Engineer: The target is a bacterial DUF1330 domain-containing protein, with the sequence MSAYCVFDLLNVTDPEKMEQYRAGVFDNVARHGGKYLTVGGNPAVAEGHWQPNFLVVIEFPSLQQAHDWYDSDDYADLKALSLSGSESNAVFVEGF

The starting minibinder is SRRFRTMEKQAKQAIKDIKEEFGDKKVVSELQKKVKAAKTEDEMRPAVYSAEMAKLLMRLARNQ

Predicted structure:
């Protein structure tokens, strides 16, 4: 039922945009039922080629709610700041 | 709780890193106040977020 949004922040290309993103995104996620489970995470690579830099995991009550948040008008301006001000990989995964 | 203490340790370490690497007394003071004021996991979570993101953004700005 729960879902997890995993973001790996690889680089910042516009620090001012990312500061605006940082200032607003925590409350934005919380309004949509999300809960930050880790920020940065101090990743320890156990195997494979993936070299994560700075991992964020956000839990939502369902995969639908995670997608609804990400695609919402409420998040749209913050999403634009992140997409234009940083380089990241993101995946949404369903849990139990 | 164990999660509260883990979050608190993480936030304090991030603030220490900022102080040692950048010496920005104003940023450090603001973050320390947020950590000190947090009494629950829900209050500590934004403090961890603020400290870790500030550290990351300051490091990346220095390297550009």
């Amino acid at each position: 039922m729960s879902a997890y949004c995993v973001f790996d922040l690889l680089n910042v290309t516009d620090p001012e945009k990312m500061e605006q993103y940082r200032a607003g995104v925590f409350d934005n996620v919380a309004r949509h039922g999300g809960k930050y489970l880790t920020v940065g995470g101090n990743p320890a690579v156990a195997e494979g080629h993936w070299q994560p830099n700075f991992l964020v995991v956000i839990e939502f009550p369902s995969l639908q709610q995670a997608h609804d948040w990400y695609d919402s008008d409420d998040y749209a301006d913050l999403k634009a700041l992140s997409l234009s001000g940083s380089e990241s990989n993101a995946v949404f995964v369903e849990g139990f | 709780s164990r999660r509260f203490r883990t979050m608190e340790k993480q936030a304090k370490q991030a603030i220490k890193d900022i102080k040692e690497e950048f010496g920005d007394k104003k940023v450090v003071s603001e973050l320390q106040k947020k950590v000190k004021a947090a009494k629950t996991e829900d209050e500590m979570r934004p403090a961890v977020y603020s400290a870790e993101m500030a550290k990351l953004l300051m490091r990346l700005a220095r390297n550009q």

Analyst: All structures and binding outcomes here are computational predictions, not measurements.

Engineer: In the first round, does the binder variant p.Met53Ile gain or lose affinity for the target?

Analyst: It loses predicted affinity. Met53, on the binder's third helix, rests against target Arg22 and Phe54. Isoleucine yields no reliable model of the complex, so I can only infer that it fits less well than slender, flexible methionine. The starting design remains the template, meaning the best design so far.

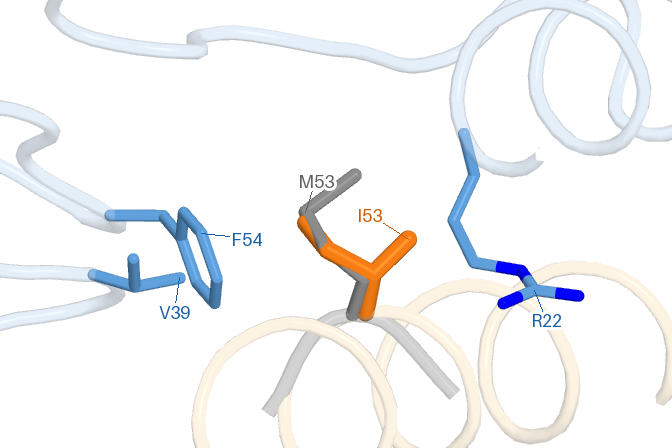
The p.Met53Ile site, with the old side chain gray, the new one orange, and target Arg22, Val39 and Phe54 blue. Here and below, any dashes link polar atoms that lie close in one sampled model; the text follows the consensus of the predictions, so the two can differ.

Engineer: Would p.Pro46Ile/p.Leu56Phe tighten or loosen the grip on the target?

Analyst: Loosen it, the prediction says. Both sit on helix 3, where Pro46 meets target Phe26 and Leu56 meets target Leu9 and Phe54. The variant cannot be placed with confidence, and neither mutation can be blamed alone. Both are dropped.

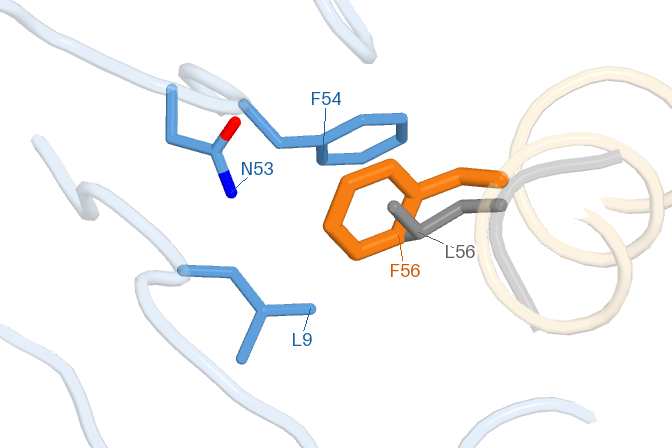
The p.Leu56Phe site with target Leu9, Asn53 and Phe54.

Engineer: True or false: with p.Tyr49Glu/p.Met53Trp, the binder no longer binds as well as the template.

Analyst: True, it is predicted to bind less well, so the template stands. Tyr49, on helix 3, lies against target Arg22, Val25, Phe26, Tyr36 and Val39. Glutamate may suit that largely hydrophobic patch poorly, and tryptophan may be too bulky at 53, but the binding mode is uncertain and the effects are inseparable.

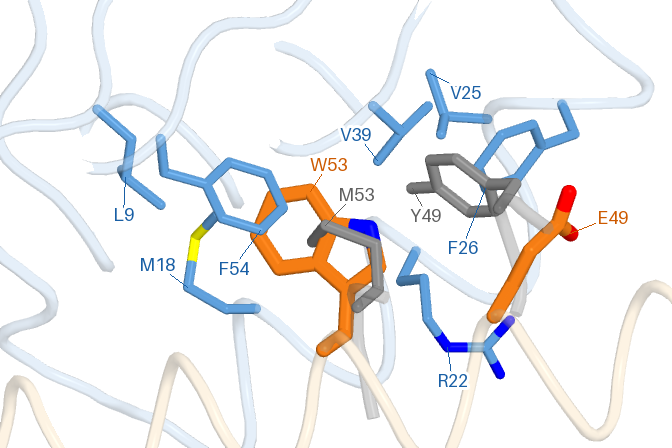
The p.Tyr49Glu/p.Met53Trp sites with target residues including Arg22, Phe26, Val39 and Phe54.

Engineer: Is it correct to say that p.Glu52Ala outperforms the template?

Analyst: Correct; its predicted binding is better, and it becomes the template. Glu52, on helix 3, holds a charge against hydrophobic target Val39 and Phe54. Alanine keeps the Val39 contact, probably avoids the cost of stripping water from a carboxylate, and favors a helix. Binder Ser50 and Ala54 also gain contact with target Arg22, though binder Gln10 loses its hydrogen bond to the Val39 backbone.

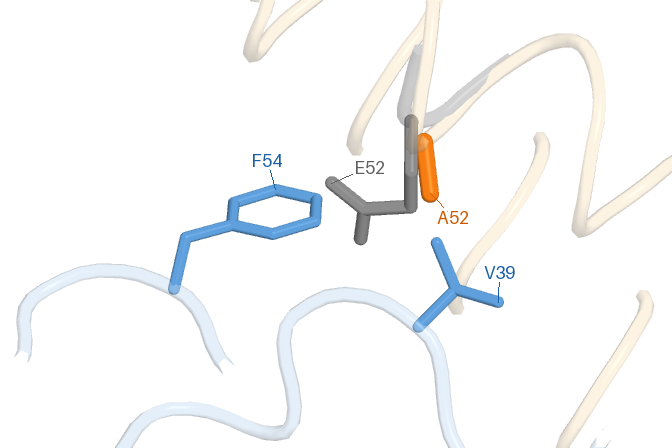
The p.Glu52Ala site with target Val39 and Phe54.

Engineer: Tell me whether p.Arg45Asn gains or loses affinity.

Analyst: It loses affinity in the model and is set aside. Arg45, on helix 3, touches target Phe26 and Lys35 and hydrogen-bonds to the backbone of target Tyr36. Asparagine retains only Phe26. Its shorter reach apparently costs more than is gained by removing a positive charge beside Lys35.

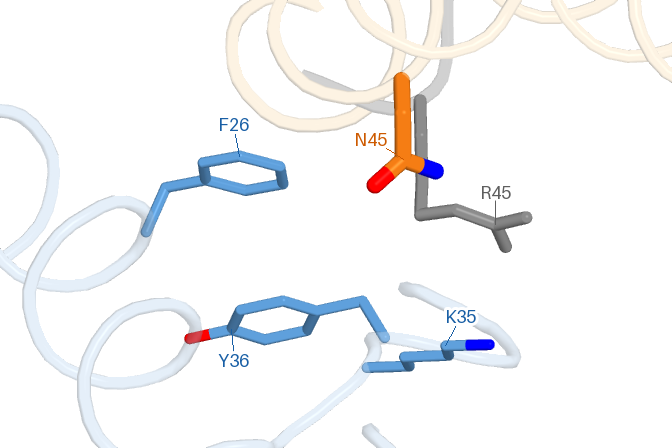
The p.Arg45Asn site with target Phe26, Lys35 and Tyr36.

Engineer: Would p.Met53Leu tighten or loosen the grip?

Analyst: Loosen it greatly, by prediction. In this template Met53 contacts target Arg22 and Val39, while the leucine variant has no dependable placement. Leucine is hydrophobic too, which suggests that shape matters here. Methionine stays.

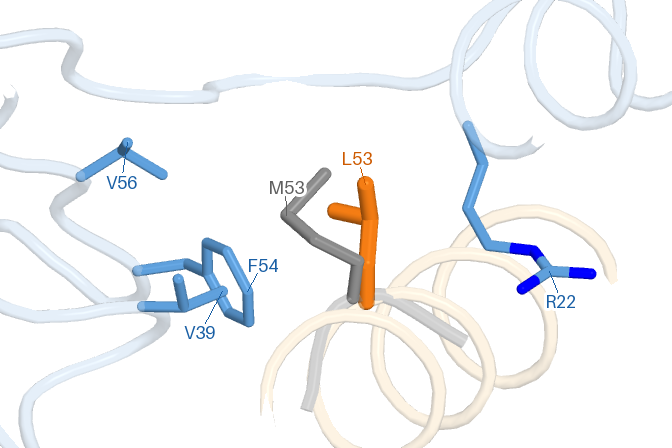
The p.Met53Leu site with target Arg22, Val39, Phe54 and Val56.

Engineer: True or false: with p.Leu60His, the binder no longer binds as well as the template.

Analyst: False; it is expected to bind about as well. Leu60, late in helix 3, lies along the target strand from Leu9 to Val12. Histidine touches only Asn11 and Val12 there, while binder Leu57 picks up Val12. Leucine's broader coverage seems dispensable, but the template is unchanged.

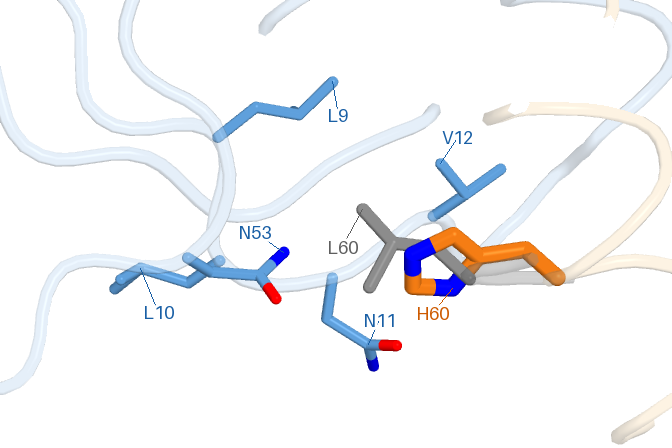
The p.Leu60His site with target Leu9 through Val12 and Asn53.

Engineer: Is it correct to say that p.Leu60Gln outperforms the template?

Analyst: Correct; predicted binding is far better, making this the new template. Glutamine trades leucine's contacts with target Leu9 and Leu10 for hydrogen bonds to target Asn11 and the Val12 backbone. Its flexible amide can both donate and accept, and plausibly matches this strand better than leucine or histidine. The whole binder also shifts: its Arg3 meets target Lys35, its Gln10 bonds to target Thr38 and the Gly41 backbone, and its Arg45 leaves the like-charged Lys35, giving up the bond to target Tyr36. The gain may therefore be spread across the interface.

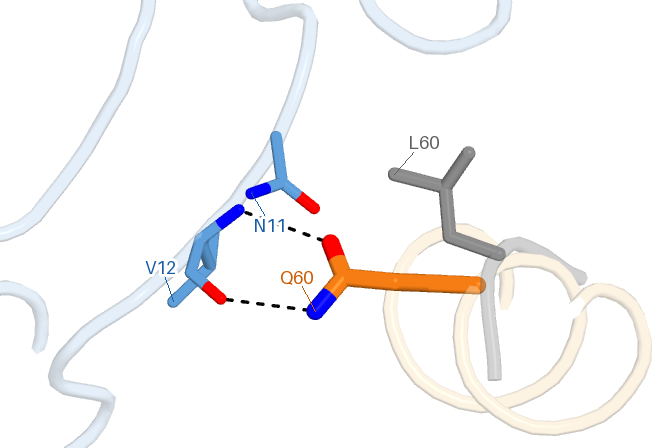
The p.Leu60Gln site with target Asn11 and Val12, the old binder overlaid on the new pose.

Engineer: Does p.Pro46Ile/p.Met53Gln gain or lose affinity?

Analyst: It loses a great deal of predicted affinity and is dropped. Ile46 only grazes target Arg22 and Phe26, whereas proline sat against Phe26. Gln53 keeps target Val12 and hydrogen-bonds to Arg22, but loses target Phe54. Binder Asp42 also nears the like-charged target Asp27, and the new Arg3 and Gln10 contacts vanish. This round cannot apportion the loss.

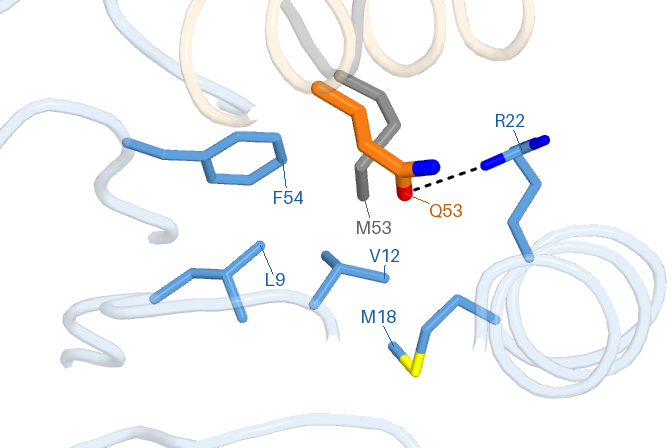
The p.Met53Gln site with target residues including Val12, Arg22 and Phe54.

Engineer: Would p.Ala52Glu tighten or loosen the grip?

Analyst: Loosen it sharply, in the model. Either residue touches target Phe54, but with glutamate, binder Arg3 loses target Lys35 and binder Gln10 loses target Thr38 and Gly41. Again, a larger, charged side chain seems ill suited to this hydrophobic spot. Ala52 stays.

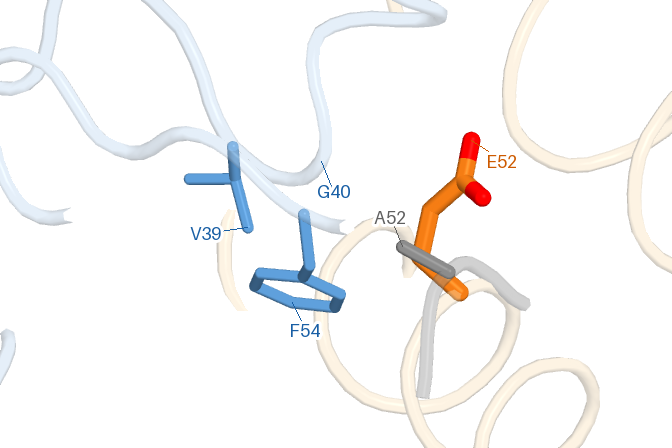
The p.Ala52Glu site with target Val39, Gly40 and Phe54.

Engineer: True or false: with p.Tyr49Glu/p.Leu57Val, binding falls short of the template's.

Analyst: True, it is predicted to bind far less well, and neither mutation is kept. Glu49 forms a salt bridge with target Arg22 but lacks tyrosine's hydrogen bond to the target Met18 backbone. On the same helix, Val57 touches target Val12 as leucine did. The same Arg3 and Gln10 contacts disappear. A salt bridge may be poor compensation for an aromatic ring, though valine could contribute to the loss.

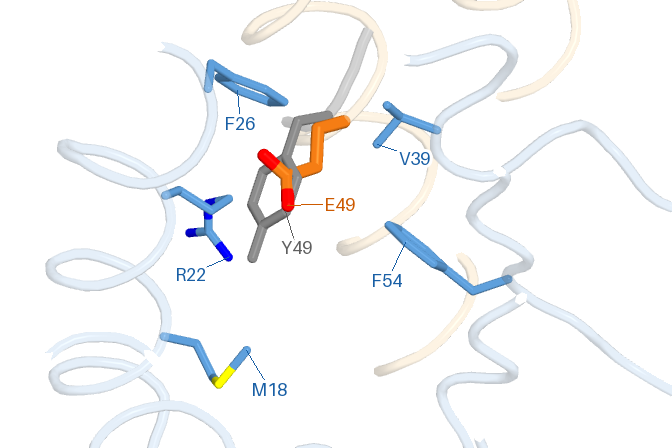
The p.Tyr49Glu site with target Met18, Arg22, Phe26, Val39 and Phe54.

Engineer: Is it correct to say that p.Asp17Glu outperforms the template?

Analyst: Incorrect; computed binding is on par, so Asp17 stays. This helix 1 position only brushes target Asn42 with either residue, so lengthening the acid probably changes little.

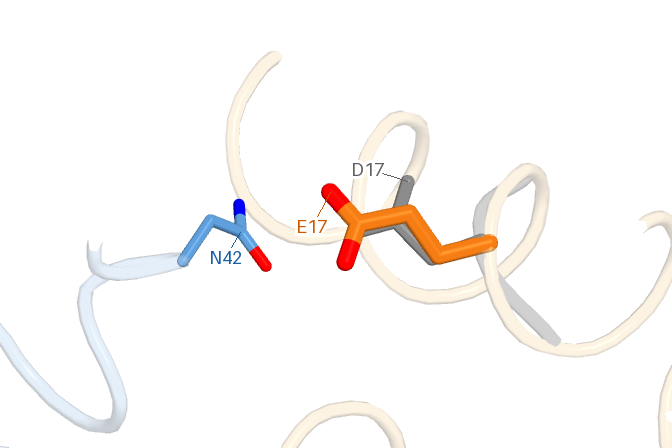
The p.Asp17Glu site with target Asn42.

Engineer: On the current template, does p.Met53Leu gain or lose affinity?

Analyst: It loses predicted affinity and is not kept. Met53 now spans target Val12 and Phe54, while leucine reaches only Phe54. Binder Tyr49 also loses its bond to the target Met18 backbone. Methionine's longer, unbranched chain appears to fit better.

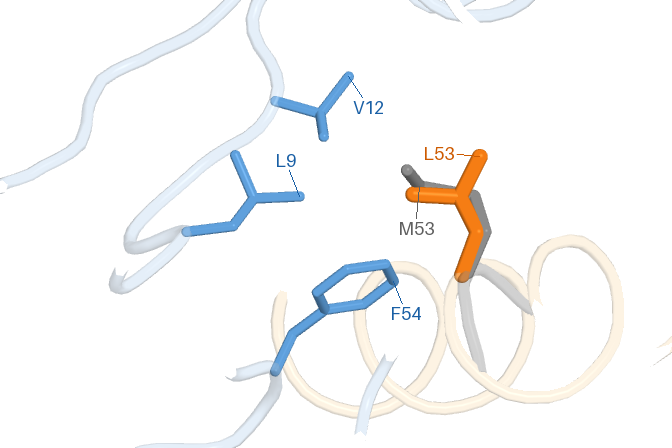
The p.Met53Leu site with target Leu9, Val12 and Phe54.

Engineer: Would p.Met53Trp alone tighten or loosen the grip?

Analyst: The modelled grip is much looser, so the template holds. Tryptophan touches target Leu9, Val12, Met18 and Arg22 and hydrogen-bonds to target Glu19. Yet it abandons target Phe54, and binder Arg3 and Gln10 lose their hold on target Lys35, Thr38 and Gly41. Its bulk may buy local contacts at the expense of the overall fit.

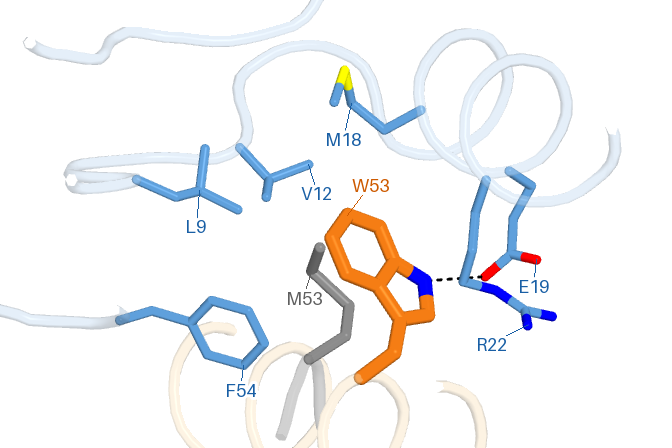
The p.Met53Trp site with target Leu9, Val12, Met18, Glu19, Arg22 and Phe54.

Engineer: True or false: with p.Arg45Leu/p.Leu56Phe, the binder no longer binds as well as the template.

Analyst: False; it is predicted to bind better, and both mutations join the template. Leu45 keeps arginine's contacts with target Phe26 and Tyr36, without the charge. Phe56 retains target Leu9, Asn53 and Phe54 and extends to target Leu10, Asn11 and Val12. Binder Met53 gains target Leu9, although Gln60 loses its hydrogen bond to target Asn11. Better hydrophobic packing is a plausible reason, but neither mutation can take the credit alone.

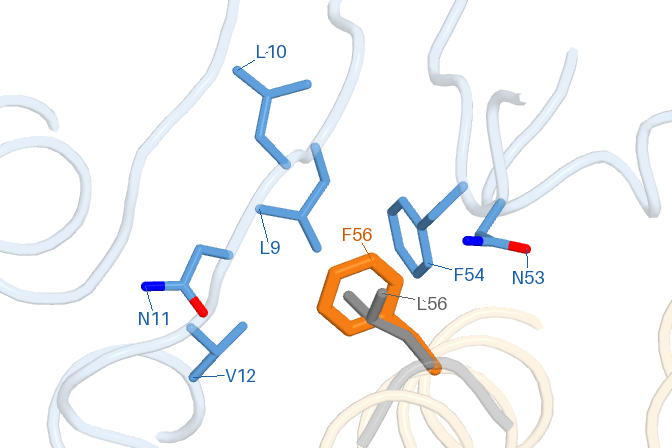
The p.Leu56Phe site with target Leu9 through Val12, Asn53 and Phe54.

Engineer: Is it correct to say that p.Met53Lys outperforms this template?

Analyst: Incorrect; it underperforms in predicted binding and is dropped. Lysine forms a salt bridge with target Glu19 but gives up target Leu9, Val12 and Phe54, and binder Tyr49 loses its bond to target Met18. The charge pair apparently cannot replace that hydrophobic packing.

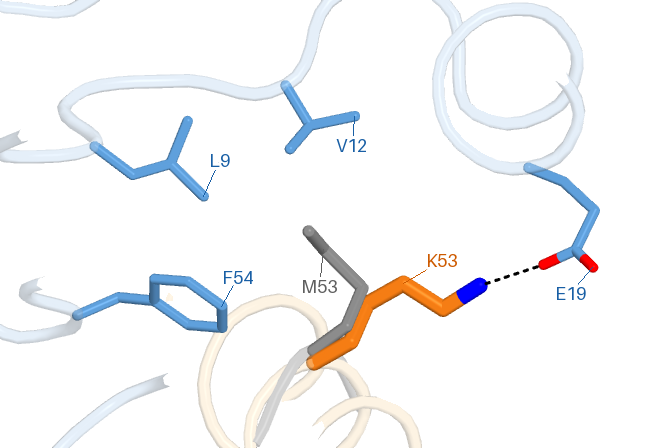
The p.Met53Lys site with target Leu9, Val12, Glu19 and Phe54.

Engineer: Tell me whether p.Gln10Met gains or loses affinity.

Analyst: Neither; predicted affinity is about the same, and Gln10 stays. On helix 1, methionine exchanges hydrogen bonds to target Thr38 and the Val39 backbone for contact with target Gly41, while its own backbone still bonds to target Asn42. Those side-chain bonds thus seem replaceable.

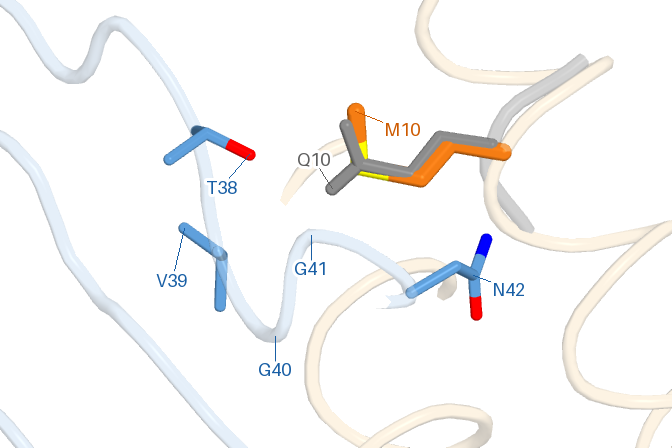
The p.Gln10Met site with target Thr38 through Asn42.

Engineer: Would p.Pro46Ile alone tighten or loosen the grip?

Analyst: Neither, likely; predicted binding is similar, so Pro46 remains. Isoleucine keeps target Phe26 and adds target Arg22, and binder Leu45 reaches target Val39. The contacts don't explain why this brings no gain.

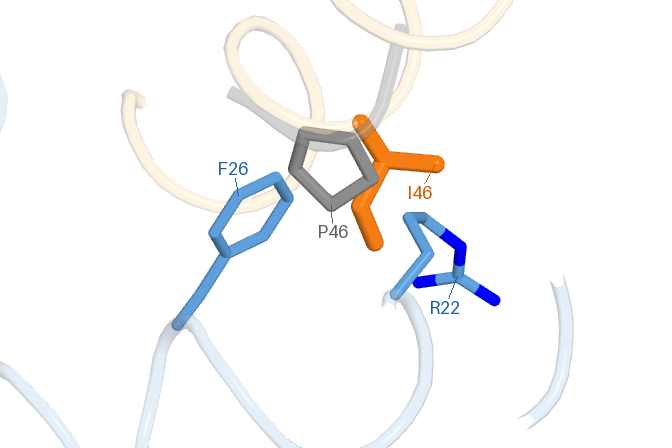
The p.Pro46Ile site with target Arg22 and Phe26.

Engineer: Which design ranks best overall?

Analyst: The one carrying p.Arg45Leu/p.Glu52Ala/p.Leu56Phe/p.Leu60Gln, which has a confidently modelled interface and is predicted to bind far better than the start. Its sequence is SRRFRTMEKQAKQAIKDIKEEFGDKKVVSELQKKVKAAKTEDEMLPAVYSAAMAKFLMRQARNQ

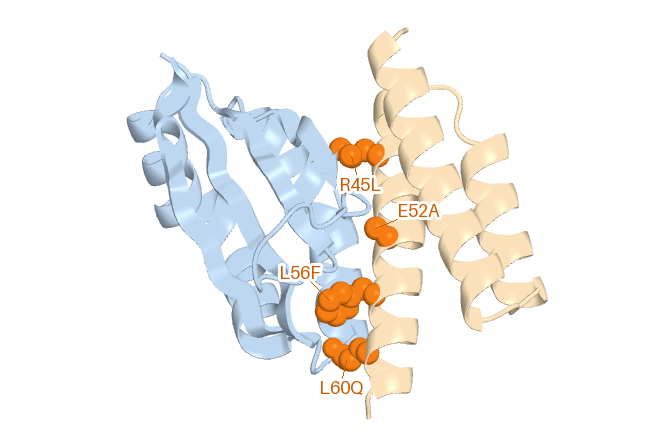
The whole final complex, with the target pale blue, the binder pale orange and the side chains that differ from the start as orange spheres.

Engineer: What does this target want from a binder?

Analyst: The predictions favor a helix 3 face with a hydrophobic center and polar edges. In the center, they favor small, uncharged Ala52 against target Phe54, flexible Met53 across target Leu9, Val12 and Phe54, and probably aromatic Tyr49 among target Arg22, Phe26 and Val39. Leu45, by target Phe26 and Tyr36, and Phe56, along target Leu9 to Val12, are favored as a pair.

At the edge, they strongly favor Gln60, whose amide bonds to the target Val12 backbone. Binder Lys55 and Arg59 add hydrogen bonds to target Asn42 and Asn53, respectively, and helix 1 contributes through Arg3, Gln10 and Gln13. Binder positions 10, 17 and 46 tolerate the single mutations tried.

The predictions argue against glutamate at 52 and probably at 49, asparagine at 45, and branched, bulky or charged replacements for Met53, even when these offer a new hydrogen bond or salt bridge.